Reading a nanobody interface through side-chain swaps

The starting design is a 124-residue nanobody (VHH) that sits against a mostly helical surface of its target, a bacterial large polyvalent protein-associated domain-containing protein. CDR3 supplies most of the contact, with CDR1 alongside. All structures and binding outcomes here come from computation, not measurement.

Target sequence: MVLEELLKHDETFRYQLLSRMVEDCNYYLGYGNRNTRDLWANDEWEQIEIMQALYESFPPEKKPEWLTPDDILGYGERMLTPLGEI

Starting nanobody: QVQLVESGGGLVQTGDSLRLSCAASGRLSIIRAMGWFRQAPGKERELVAAIILSDGSTYYADFAKGRFTISRDNAKNMLYLRMSSLKPEDTAVYYCAAKYSTKDLDHELVYFYWGQGTQVTVSS

Co-folded model of the target and the binder:
Amino acid sequence: MVLEELLKHDETFRYQLLSRMVEDCNYYLGYGNRNTRDLWANDEWEQIEIMQALYESFPPEKKPEWLTPDDILGYGERMLTPLGEI
Amino acid sequence: QVQLVESGGGLVQTGDSLRLSCAASGRLSIIRAMGWFRQAPGKERELVAAIILSDGSTYYADFAKGRFTISRDNAKNMLYLRMSSLKPEDTAVYYCAAKYSTKDLDHELVYFYWGQGTQVTVSS
């Protein structure tokens, strides 16, 4: 339901949100000290899923050139894994 | 990384029952829900059933209610789909899939891990 409503927004909104959520992940993994409240979705599992859905909502020629599917998978693997397991 | 391997597909007749299995391995602590999807020729892939791993809550597509049962064996990390009263329209490739959150169980794009699929063919 939440995802369906997000995907109805226009292209500019979706691109800006995706960019913001990636920046949130970078901060979370760096100076943000894994603080969940700094994530737009306020939940690590949901953050990654929303980023994936936003990314896939663009046709290939409009996808951000600074982001790949492997990057999104990598955020999931780093953010959802306890620090001692990496 | 999570790996999923389906098995149990095959050729059956209308009215038959069949159980599909999915073996899950890898970093299972990062996933919170799993499901079965199917794709018939020329059709979009669609959810059959999903299960939330923490409490066993289930969700079924309308066509599956009353005929199909999703379940899992936590000790063996196995996901099952028991299908009964099979019809020719159930013919499809069936996929096991896993996702991070417990939300949006019917949205295939947020399932990050997929098996290669197992063919189910129901003859008249």

Numbering runs sequentially along each chain, without an antibody scheme. The binder's Tyr100 lies against target Trp45, Ile48, Glu49 and Leu80, and its Phe112 covers a neighboring patch that includes Gln52 and Leu73. Binder Lys99 and Lys103 form salt bridges with target Glu49 and Glu46, respectively. In CDR1, the Ile30 backbone hydrogen-bonds to target Trp45. Each variant is compared with the parent sequence, meaning the best design so far.

If Y100H is applied, predicted binding goes down. Histidine keeps the backbone hydrogen bond to target Glu49 but no longer reaches Ile48, and binder Ile30 loses its bond to Trp45. A smaller, more polar ring probably fills this largely hydrophobic site less well.

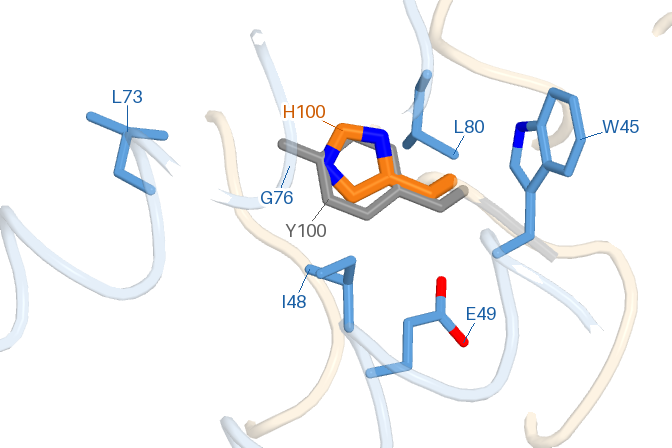
Y100H beside target Trp45, Ile48, Glu49 and Leu80, with the old side chain gray, the new one orange and target residues blue. Here and below, any dashes link polar atoms that lie close in one sampled model; only those that persist from model to model count as bonds in the text.

The F112L variant gains predicted affinity. Leucine still touches target Glu49, Gln52 and Leu73 but gives up Ile48 and Ile72, while binder Leu109 picks up target Ala53. The contacts alone hardly explain the gain, though a smaller hydrophobic side chain may let CDR3 settle more comfortably. F112L joins the parent sequence.

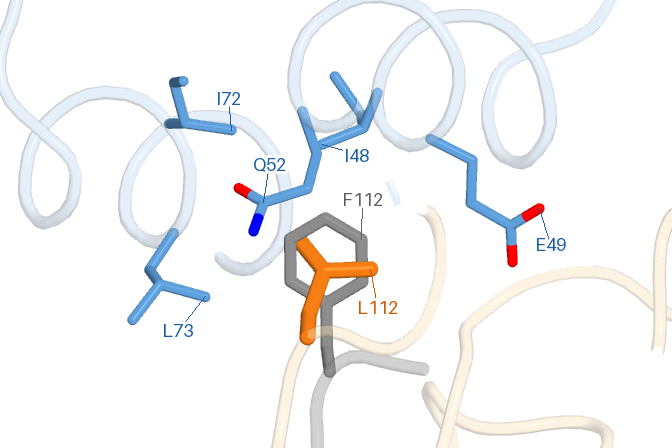
F112L with target Ile48, Glu49, Gln52, Ile72 and Leu73.

Once Y100F is introduced, the modelled interaction weakens sharply. Phenylalanine touches everything tyrosine does, which now includes target Gly76, yet the bond from binder Ile30 to target Trp45 disappears. Only the hydroxyl has been removed, so it may help hold the neighboring CDR1 in position.

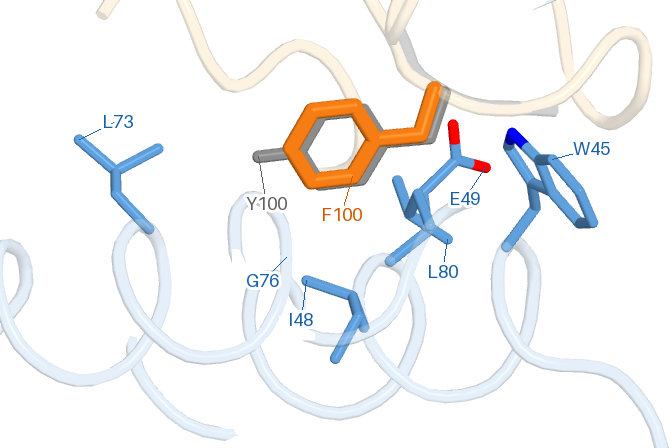
Y100F with target Trp45, Ile48, Glu49, Gly76 and Leu80.

Here's the takeaway for L112Q: predicted binding deteriorates. Glutamine stays against target Gln52 and Leu73 but loses Glu49. New hydrogen bonds elsewhere, from binder Asp104 to the target Met1 backbone and from binder His107 to target Glu4, do not compensate. A polar amide is probably a poorer neighbor for Leu73.

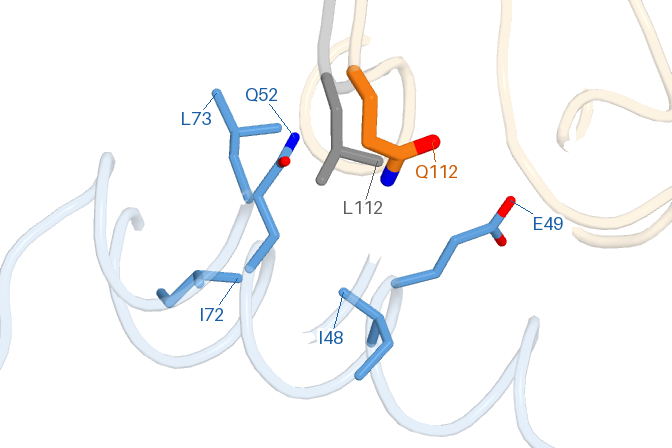
L112Q with target Glu49, Gln52 and Leu73.

D104W is predicted to make the nanobody a more potent binder than the parent sequence. Aspartate at this CDR3 position touches only target Leu3, whereas tryptophan spans Leu3, Glu46, Glu49 and Ile50. The indole plausibly buries more nonpolar surface, and removing a negative charge near the glutamates may also help. D104W is carried forward.

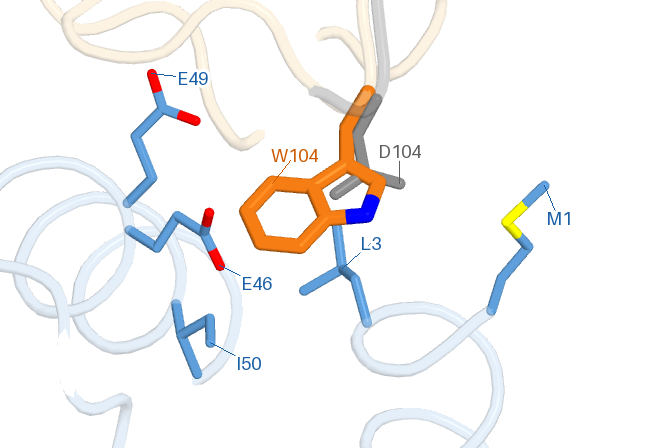
D104W with target Leu3, Glu46, Glu49 and Ile50.

Swap in Y100W and the nanobody ends up a much weaker binder in the prediction. The larger ring reaches target Leu73 but stops resting on Glu49, although the backbone bond there survives. Binder Ile30 again loses its bond to target Trp45, suggesting that this site needs a particular shape more than extra bulk.

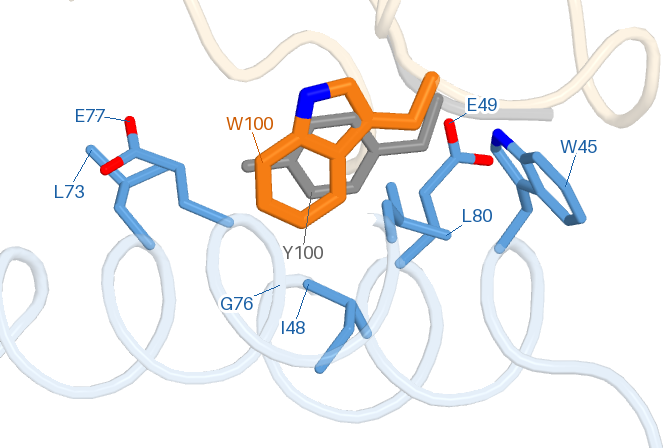
Y100W with target Trp45, Ile48, Glu49, Leu73 and Leu80.

With S101Y applied, computed binding drops steeply. Serine, in CDR3, touches target Trp45 and hydrogen-bonds to Glu49 through both backbone and side chain. Tyrosine leans on Glu46 and Glu49 but forfeits the side-chain bond, and Trp45 loses its contact with binder Tyr100 and its bond to Ile30. The ring likely crowds the center of the interface.

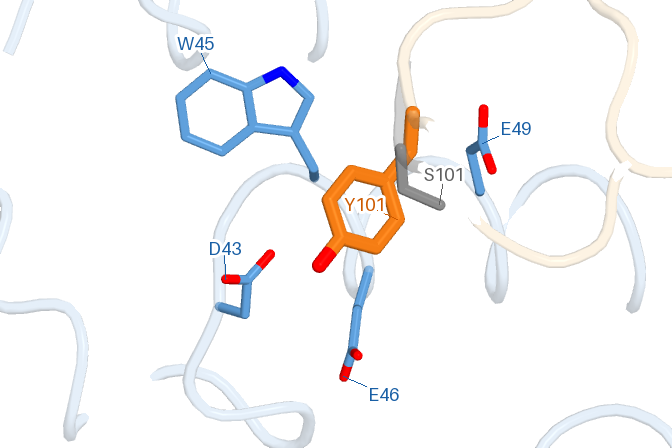
S101Y with target Trp45, Glu46 and Glu49.

The Y113F variant loses predicted affinity. Either ring at this CDR3 position contacts target Leu73, but only tyrosine can make the hydrogen bond to Glu77 seen in the parent sequence. That bond may account for the difference, though binder Trp104 also slips off target Glu49.

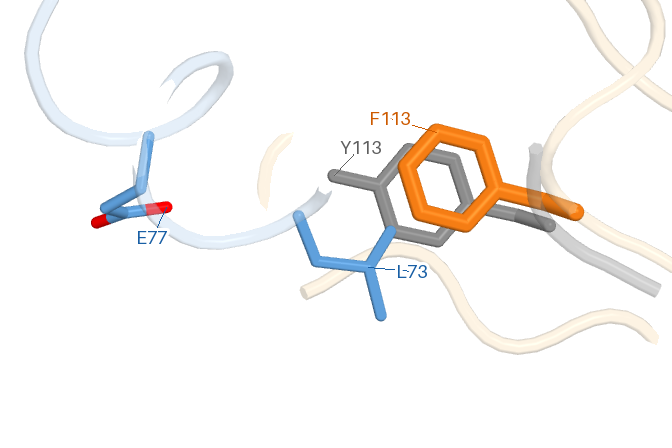
Y113F with target Leu73 and Glu77.

Once R32I is in place, the computed interaction weakens. Arginine in CDR1 lies against target Trp45, while isoleucine only grazes it, and binder Ile30 loses its bond to the same residue. A long, cationic side chain probably suits the indole better than a short, branched one.

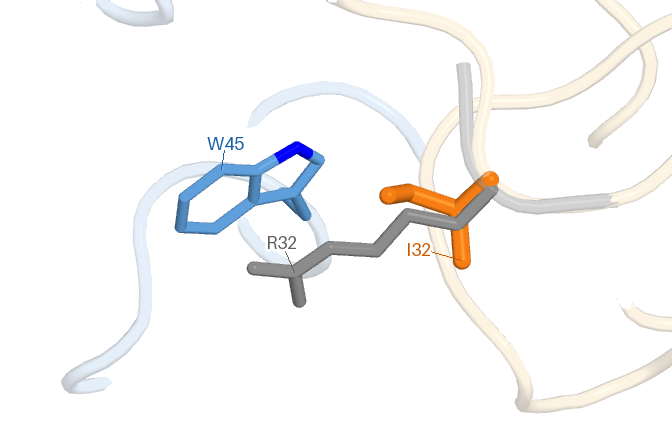
R32I with target Trp45.

For I30S, the takeaway is that predicted binding holds steady. Serine preserves both the backbone bond to target Trp45 and the contact with Leu80, so the main chain seems to be what counts here. Binder Arg27 loses a bond to the target Glu77 backbone at no evident cost. The parent sequence keeps isoleucine.

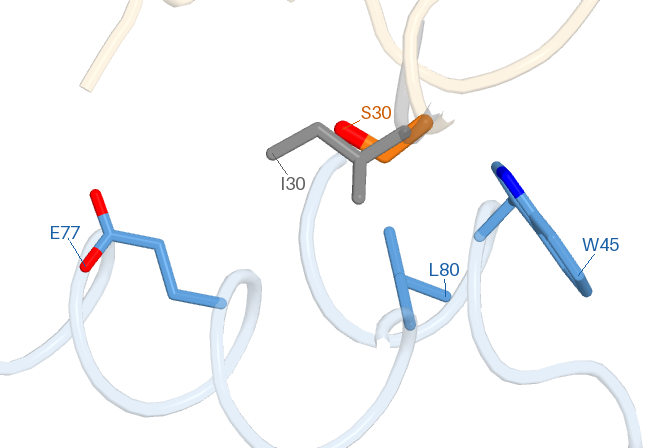
I30S with target Trp45, Glu77 and Leu80.

L112V is expected to leave the binder less potent than the parent sequence. Leucine touches target Gln52 and Leu73, but valine reaches only Gln52, and binder Tyr100 loses contact with target Gly76. Valine is hydrophobic but apparently too short.

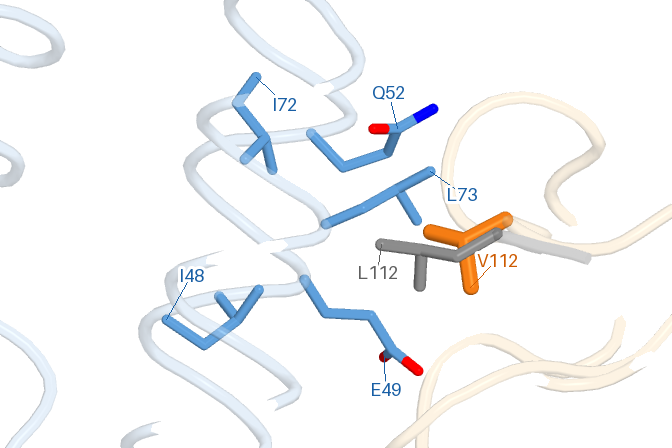
L112V with target Gln52 and Leu73.

Swap in L109V and the result is a stronger predicted binder. This CDR3 residue keeps its contacts with target Ala53 and Glu56 and adds a backbone hydrogen bond to Gln52, perhaps because a shorter side chain lets the loop approach the helix. In CDR1, Ser29 also gains a contact with target Pro82 and a hydrogen bond to Glu85. L109V enters the parent sequence.

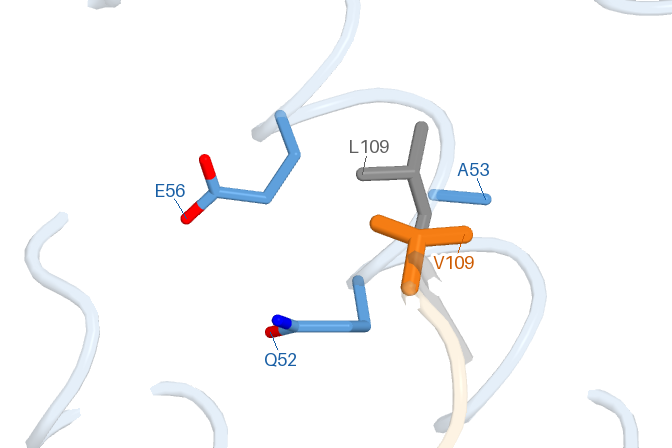
L109V with target Gln52, Ala53 and Glu56.

If W104Y is applied, modelled binding falls. Tyrosine touches target Met1 and Leu3 and hydrogen-bonds to the Leu3 backbone, but it abandons Glu46, Glu49 and Ile50. Binder Val109 also loses its bond to target Gln52. An aromatic ring alone seems insufficient to bridge this surface.

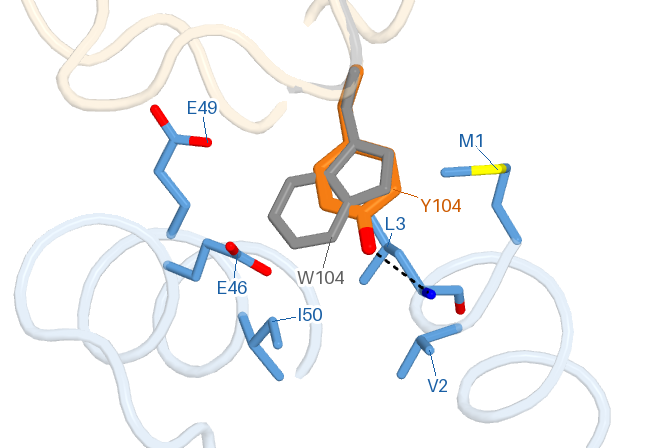
W104Y with target Met1, Leu3, Glu46, Glu49 and Ile50.

The R27G variant roughly keeps its predicted affinity. Arginine in CDR1 touches target Thr81 and forms a salt bridge with Glu85. Glycine makes no lasting contact, though binder Ile30 now meets Thr81. The salt bridge may be too exposed to water to contribute much. The swap is not carried forward.

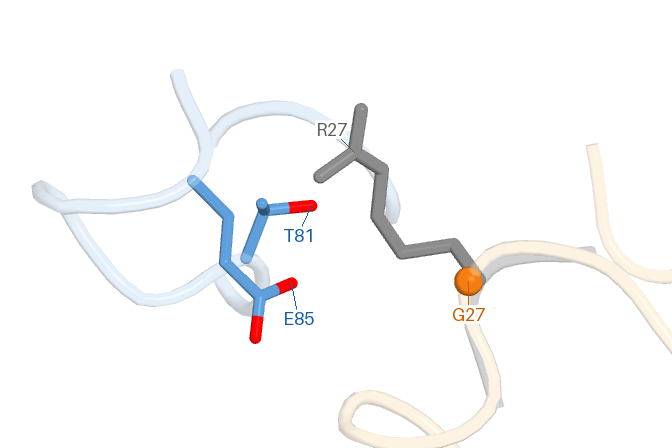
R27G with target Thr81 and Glu85.

Once K103P is introduced, the predicted interaction weakens. Proline still touches target Glu46 but cannot form lysine's salt bridge, and binder Ser29 loses its bond to target Glu85. The missing charge is a likely cause, although proline may also constrain CDR3 unfavorably.

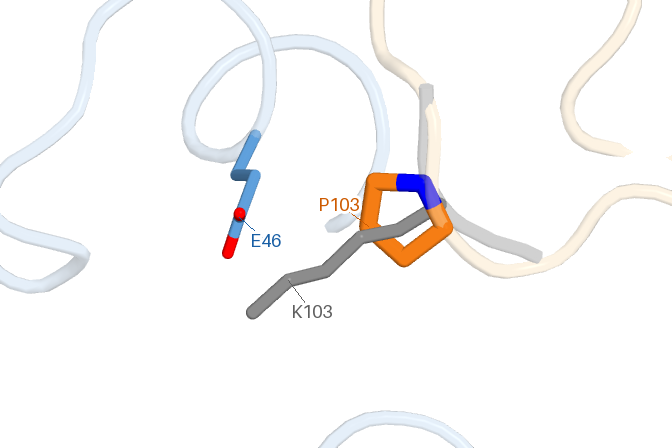
K103P with target Glu46.

The takeaway for W104L is that computed binding deteriorates badly. Of the target residues under the tryptophan, leucine retains only Leu3. The losses spread, as binder His107 leaves target Leu3, Ser29 leaves Pro82, and Val109 loses its bond to Gln52. The broad indole probably braces the loop as well as covering the target.

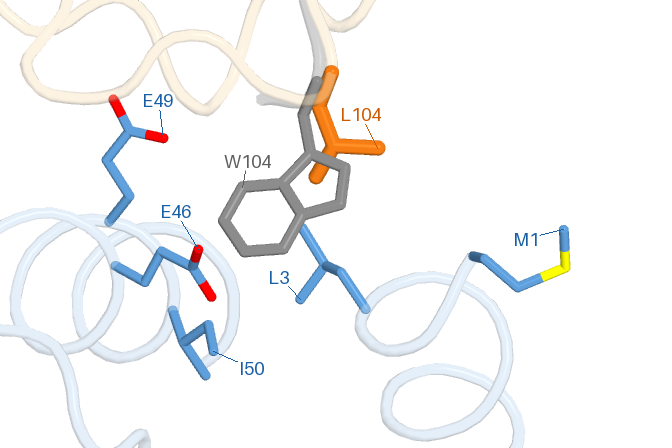
W104L with target Leu3, Glu46, Glu49 and Ile50.

The best design overall is F112L/D104W/L109V, with all its swaps in CDR3. It is predicted to bind far better than the starting design, and its interface is modelled with confidence.

Final nanobody: QVQLVESGGGLVQTGDSLRLSCAASGRLSIIRAMGWFRQAPGKERELVAAIILSDGSTYYADFAKGRFTISRDNAKNMLYLRMSSLKPEDTAVYYCAAKYSTKWLDHEVVYLYWGQGTQVTVSS

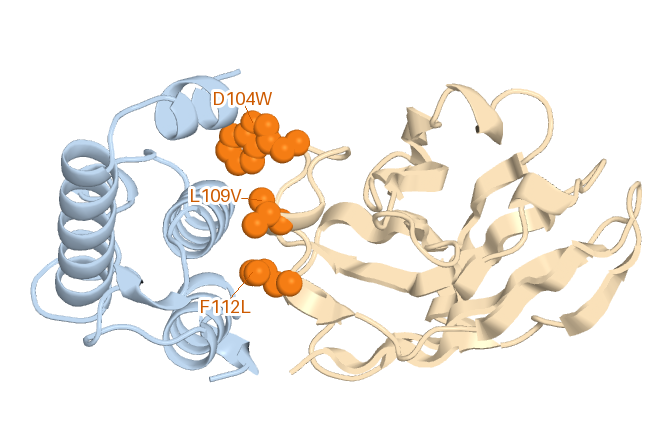
The whole final complex, with the target pale blue, the binder pale orange and the F112L/D104W/L109V side chains as orange spheres.

Against this target, the predictions favor a CDR3 fitted closely around Trp45, Glu46 and Glu49. On the binder, that means tyrosine at 100, a small hydrogen-bonding serine at 101, and tryptophan at 104 to bridge target Leu3 and Ile50. They also favor keeping Lys103 opposite Glu46, Arg32 against Trp45 and tyrosine at 113. Binder Lys99 pairs with Glu49 but is untested. Hydrophobic size needs tuning by position, with valine preferred at 109 and leucine at 112.

The binder's side chains at 27 and 30 look more forgiving, but every variant that loses the backbone bond from position 30 to target Trp45 has weaker predicted binding. The predictions argue against other rings at 100, bulk at 101, proline at 103, smaller residues at 104, and a polar, shorter or aromatic replacement for Leu112.